Researcher: The site on SufT, a putative Fe-S cluster assembly protein from Gammaproteobacteria, mixes acidic side chains with histidines and leucines. How can a small helical binder satisfy both its charged and its greasy parts?

The target sequence: MASRSVGKTLLLERDCEALLIPQAQPLTLPQGSAVRITQSLGGNFTLEVQGNLVLVMAEDRDALGMDEYDSSEDNAPLHDEKLSLQEKCWHQLHQCYDPEIPVDIVDLGLIYDLNLSPCEQQATRQLAYVTMTLTSPTCGMGPVIIEEVKRKLAKIDAVGTVTVELVFEPPWGREMMSDAAKLQLGLL

The starting minibinder: SREARRVAKKFRKLVKKYTKELLRILRENPHFTLHEFKQFIDRFVKEVKKLKKELTDEKDIQDFLRDARAVVNEFERLFKEFLRNQ

Modelled complex:
């Protein structure tokens, strides 16, 4: 969901690690750098800095002068005892975004399968096995997306282990996007 | 154009219908989930696609789709408020 901070220009309060979009090349933004927030999705920030786009992770939001990430609204369903584990997993997947495309990865059609099974090492927990793809086999942000999936699913108490299998068959195409995503992107 | 006005009238009726339904759901179902909300949006956008097909002029199509995006954004704002009030 869009944040009230989108569009704000600010000065970094400390040196901040970031990833250049789209190649995922690491860089350090110096304290005092002027940045503009262009997207605030799933807890992470896309910034415009001197004509470049960079990704800053939620854990570094203090560099932007922001309080600790209050995920209570985003994570409230994880504490709802009426919701199944399956529903909680899909909720978390809907909070994972492609850093280049402002649409969650479920609406993009990147999730081919979610399977829950008993976790051998943690008797009360489940293994979450996600089969997914990327919009391109050469996507530089692929590892960033995969790590975000793991991080979001791991917030569910009943999930013990998260495995993400990356596949490219069938190849992803625009037709796999939801109609809502197509509308948002001007592709409907 | 006559075509654009006809579609605009149908769209306003569609928006009124879906707004009323969403407000009822949010009032009556404290367990309404993000996944269910996405399904609601998908149903709305399927109807938007049908109306889009009644337009032939590219400017009219783009104006219509801009208006449809604005409605979806408003539905998302309502759902975000619902989650905040949980």

Modeller: The structures here are computed, as is every effect on binding, and none has been checked by experiment. Initially, the binder's second helix runs past target H91, H94, D107 and D179, while its third meets target L183 and E73.

Researcher: What does K49E do in the second helix?

Modeller: It is predicted to weaken binding. Binder K49 forms a salt bridge with target D179 and rests against target L188. Glutamate loses these contacts and probably repels D179. We keep lysine.

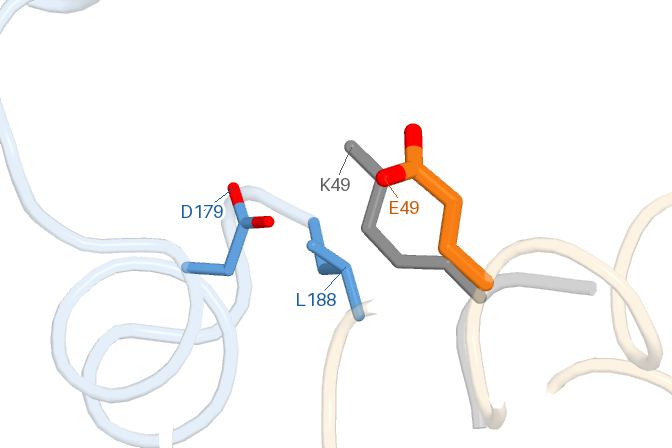
K49E near target D179 and L188, with the old side chain gray, the new one orange and target residues blue. The close-ups each come from a single predicted structure, whose polar contacts are dashed; only those that persist from model to model count as bonds in the text.

Researcher: And K80I, in the third helix?

Modeller: That variant comes out behind in the prediction and is dropped. Lysine and isoleucine both touch target M1, so the contacts leave the loss unexplained.

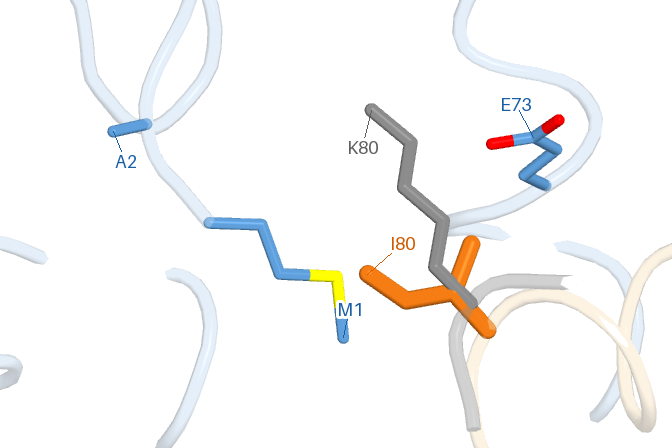
K80I beside target M1, A2 and E73.

Researcher: How about K38H/F79Y?

Modeller: The calculation favors the pair, making it the best design so far. Binder H38 stays against target H94, trading lysine's salt bridges with target D104 and D107 for a hydrogen bond to D107. Binder Y79 grazes target H91, whereas phenylalanine had no steady contact, and binder L83 gains contact with target P77. Neither mutation can take sole credit.

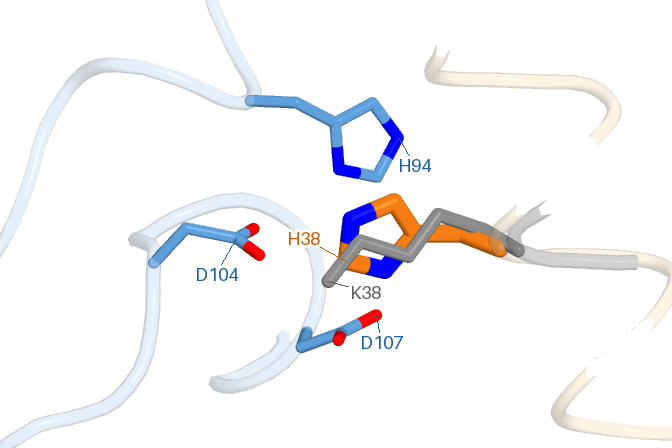
K38H with target H94, D104 and D107.

Researcher: What if that tyrosine changes again, with Y79L?

Modeller: The prediction hardly moves, so tyrosine stays. Leucine gives up the light touch on target H91. Binder T33 and L34 gain contacts around target H91 and Q95, while the third helix loses some at target P77 and E73, perhaps an even trade.

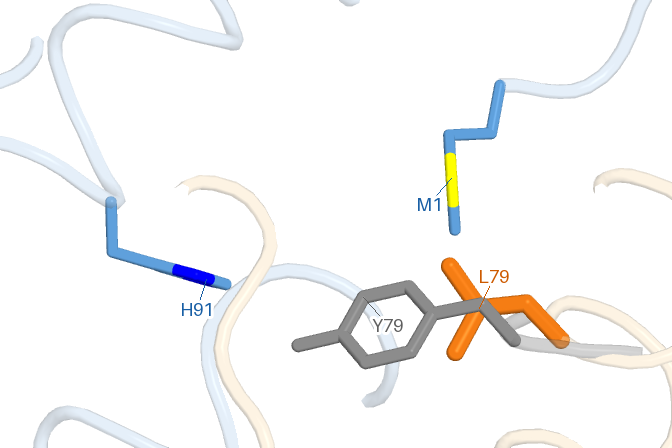
Y79L with target M1 and H91.

Researcher: What about V45K, in the second helix?

Modeller: It is strongly disfavored by the calculation and discarded. Binder V45 nestles against target D179, A180 and L183; with lysine, the binder has no reliable modelled placement. A long, charged side chain probably cannot fit this snug, partly nonpolar spot.

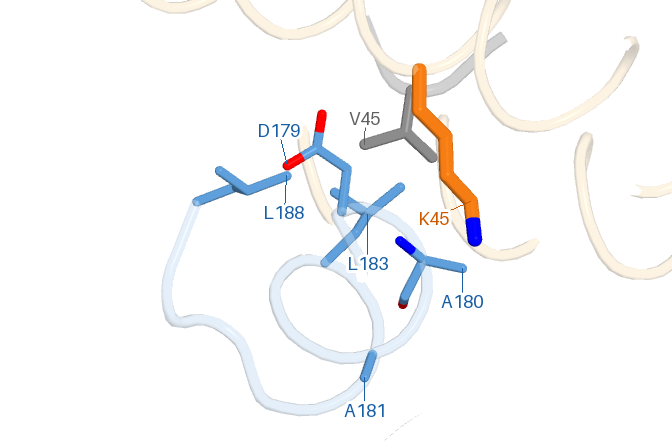
V45K among target D179, A180, A181, L183 and L188.

Researcher: How does L34W/K52R fare?

Modeller: It is predicted to bind much more weakly, so neither mutation is kept. Binder W34 still meets target H91 and H94, and binder R52 retains the hydrogen bond to target L188's backbone. However, binder H35 loses its hold on target W90 and H94. The bulky tryptophan may displace its neighbor, though arginine could contribute to the loss.

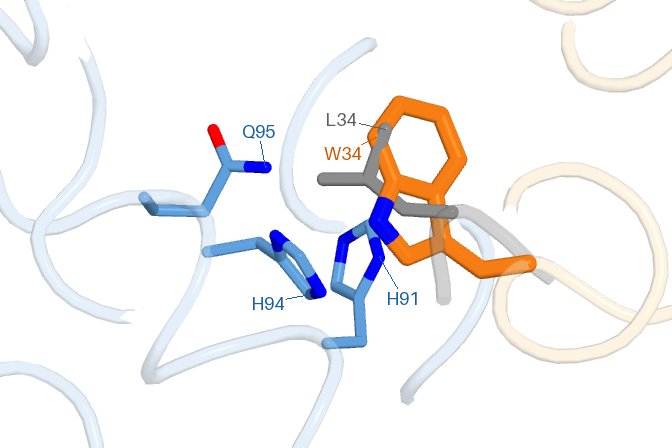
L34W beside target H91, H94 and Q95.

Researcher: And K49P?

Modeller: It falls far behind in the prediction and is set aside. Proline touches target L188, as binder V48 now does, but the salt bridge to target D179 disappears. Lacking a backbone amide hydrogen, proline may also distort the helix.

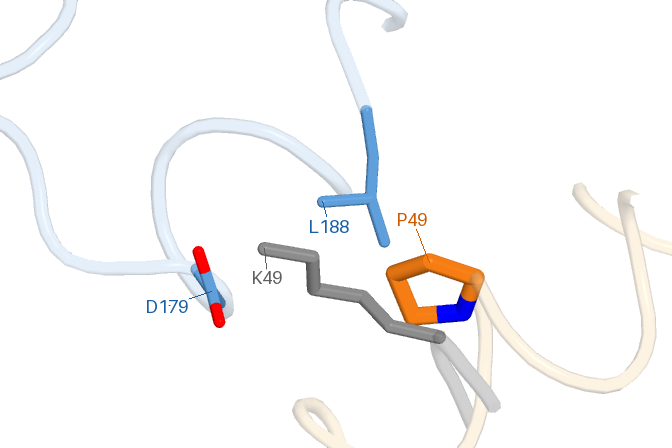
K49P near target D179 and L188.

Researcher: What happens with L34N?

Modeller: The calculation disfavors it, and leucine remains. Asparagine still lies against target H91 and H94, with a backbone hydrogen bond to H91, but binder V45 loses contact with target L183. Leucine's nonpolar surface may seat the helix better against these rings.

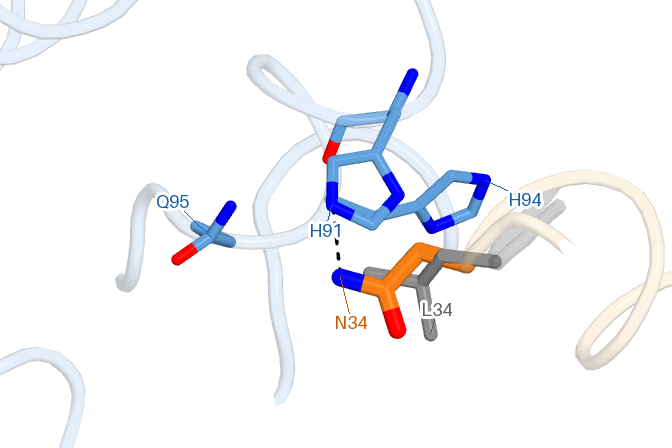
L34N with target H91, H94 and Q95.

Researcher: What does D42E do in the second helix?

Modeller: It is predicted to stabilize the complex and joins the best design so far. The aspartate sat near the like charge of target D107. Glutamate lies against target S178 and D179 and hydrogen bonds to the backbone of D179 and A180, while binder K46 gains a salt bridge with D179. These gains apparently outweigh having glutamate's charge near D179.

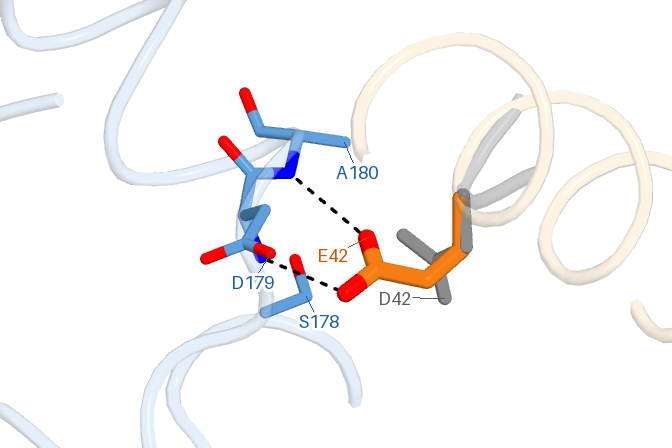
D42E beside target S178, D179 and A180.

Researcher: And E42V/L65V?

Modeller: This pair is predicted to weaken binding severely and goes no further. No trustworthy bound arrangement emerges. Valine cannot make binder E42's side-chain hydrogen bonds, and shortening binder L65 could loosen its contact with target L183. Either or both may be responsible.

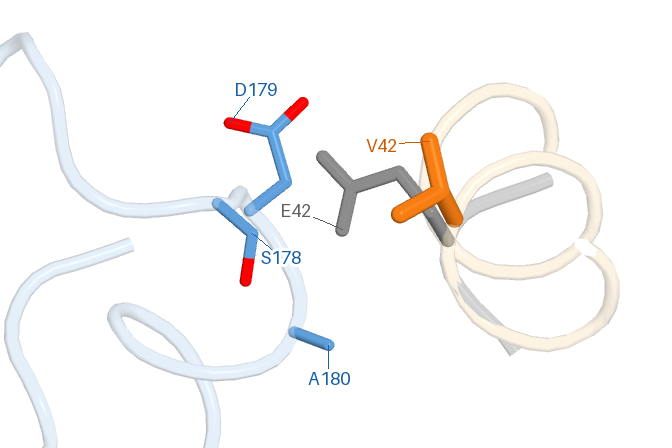
E42V with target S178, D179 and A180.

Researcher: What about L83S, in the binder's third helix?

Modeller: Predicted binding is essentially unchanged, and we retain leucine. It only brushes target E73 and P77, so little seems lost when serine makes no lasting contact.

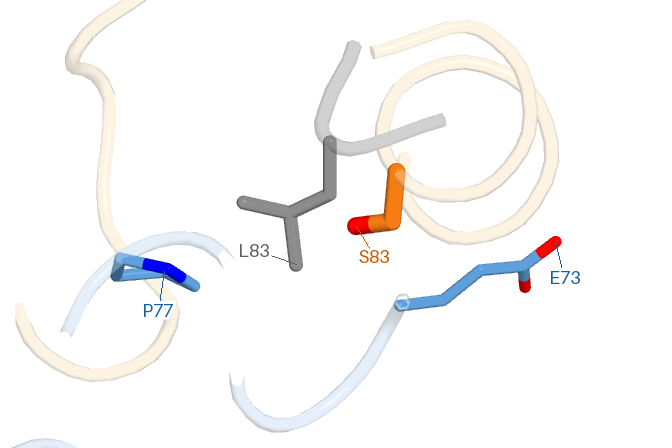
L83S near target E73 and P77.

Researcher: How does F37L fare in the second helix?

Modeller: It comes out ahead in the prediction and becomes the best design so far. Neither side chain steadily touches the target, yet binder H31 gains contact with target L83, and binder K80 forms a salt bridge with target D74. The effect is presumably indirect, perhaps through how the binder's helices settle together.

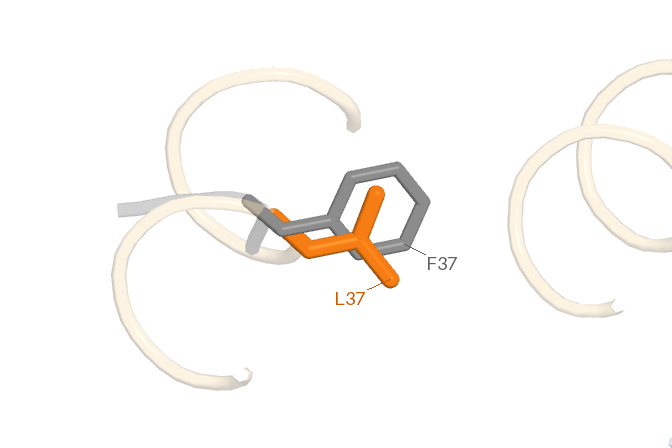
F37L, with no target residue close enough to be drawn.

Researcher: And L34N/H35L?

Modeller: The pair is predicted to destabilize the complex substantially and is not adopted. Binder N34 only skims target H91, H94 and Q95, losing the backbone hydrogen bond to H91. Binder L35 keeps contact with target W90 but loses histidine's contact and hydrogen bond with H94. Binder H31 also leaves target L83. L34N alone was already disfavored, so H35L's share is uncertain.

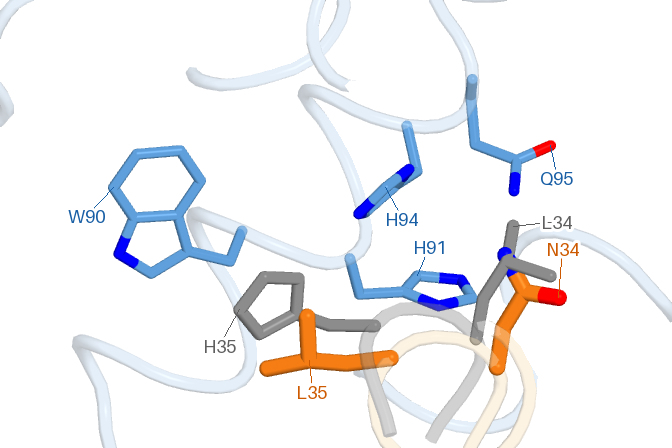
L34N/H35L among target W90, H91, H94 and Q95.

Researcher: What does H38R do?

Modeller: The calculation finds it about level, so histidine stays. Arginine also leans on target H94 and replaces the hydrogen bond to target D107 with a salt bridge. The added charge brings no evident advantage.

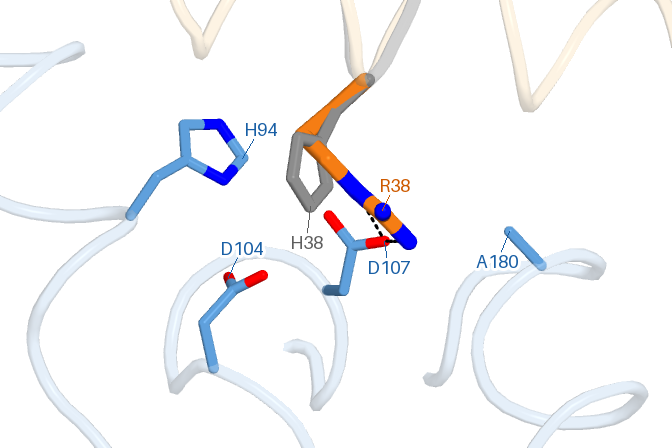
H38R with target H94, D104, D107 and A180.

Researcher: How about K52F/Y79T?

Modeller: This variant is predicted to bind more weakly and is left out. Binder F52 touches target L188 but cannot make lysine's hydrogen bond to its backbone. Binder T79 loses tyrosine's faint contacts with target P77 and H91, and binder L83 leaves P77, although binder T33 and L34 gain contacts. Since Y79L was tolerated, the missing hydrogen bond is a plausible cause, but it is not isolated.

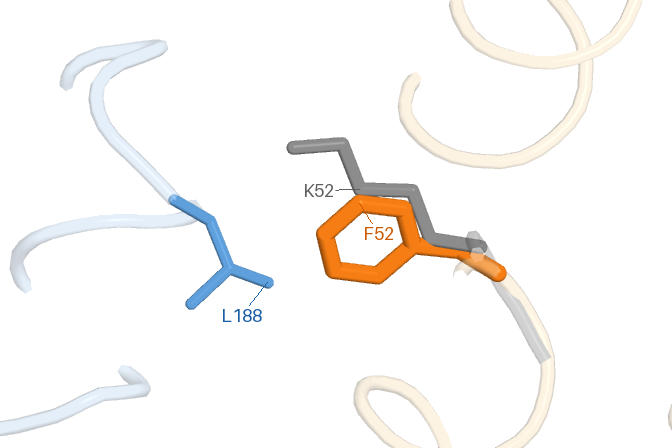
K52F beside target L188.

Researcher: And E42N?

Modeller: It roughly ties in the prediction, so glutamate is retained. Asparagine makes less surface contact but preserves the hydrogen bonds to the backbone of target D179 and A180, without a like charge nearby. Binder V45 also reaches target L188. Those hydrogen bonds seem to matter more than charge.

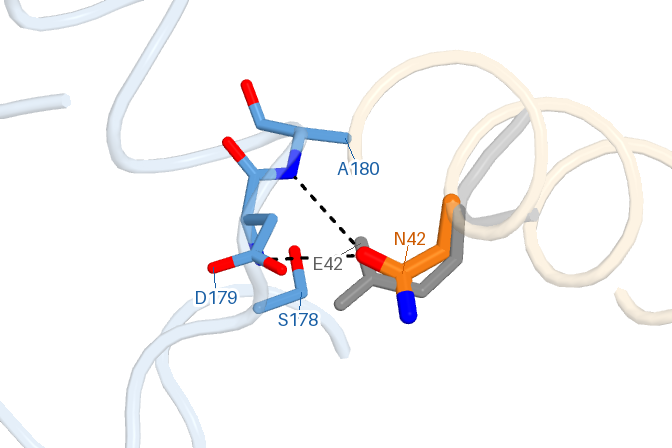
E42N with target S178, D179 and A180.

Researcher: Which design is best overall?

Modeller: The one carrying F37L/K38H/D42E/F79Y, which has a confidently modelled interface and comes out far ahead of the start in the prediction.

Its sequence: SREARRVAKKFRKLVKKYTKELLRILRENPHFTLHELHQFIERFVKEVKKLKKELTDEKDIQDFLRDARAVVNEFERLYKEFLRNQ

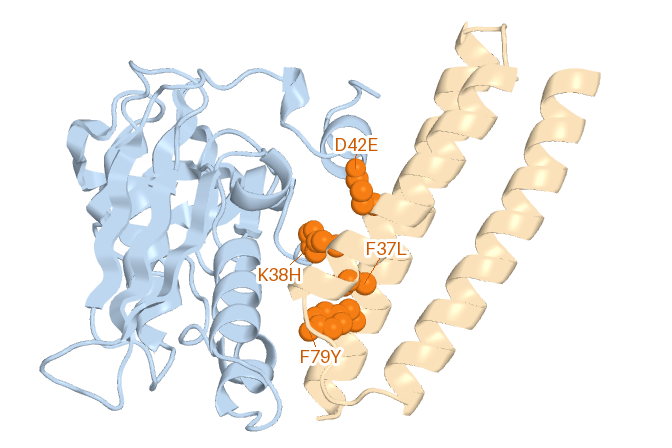
The final complex, with the target pale blue, the binder pale orange and side chains that differ from the start as orange spheres.

Researcher: So what does this target want from a binder?

Modeller: The predictions favor a second helix anchored on two patches. Around target H91, H94 and D107, they favor leucine at binder position 34 and histidine or arginine at 38, with binder H35 hydrogen bonding to H94. Along target D179 to L188, they favor glutamate or asparagine at binder position 42 to engage the backbone, compact valine at 45, and lysine at 49 and, less certainly, 52. Binder L65, A68 and R69 cover target L183.

Away from those patches, the calculation prefers leucine to phenylalanine at binder position 37 and lysine to isoleucine at 80, while 79 and 83 tolerate some change. It argues against lysine at 45, glutamate or proline at 49, and asparagine or possibly tryptophan at 34.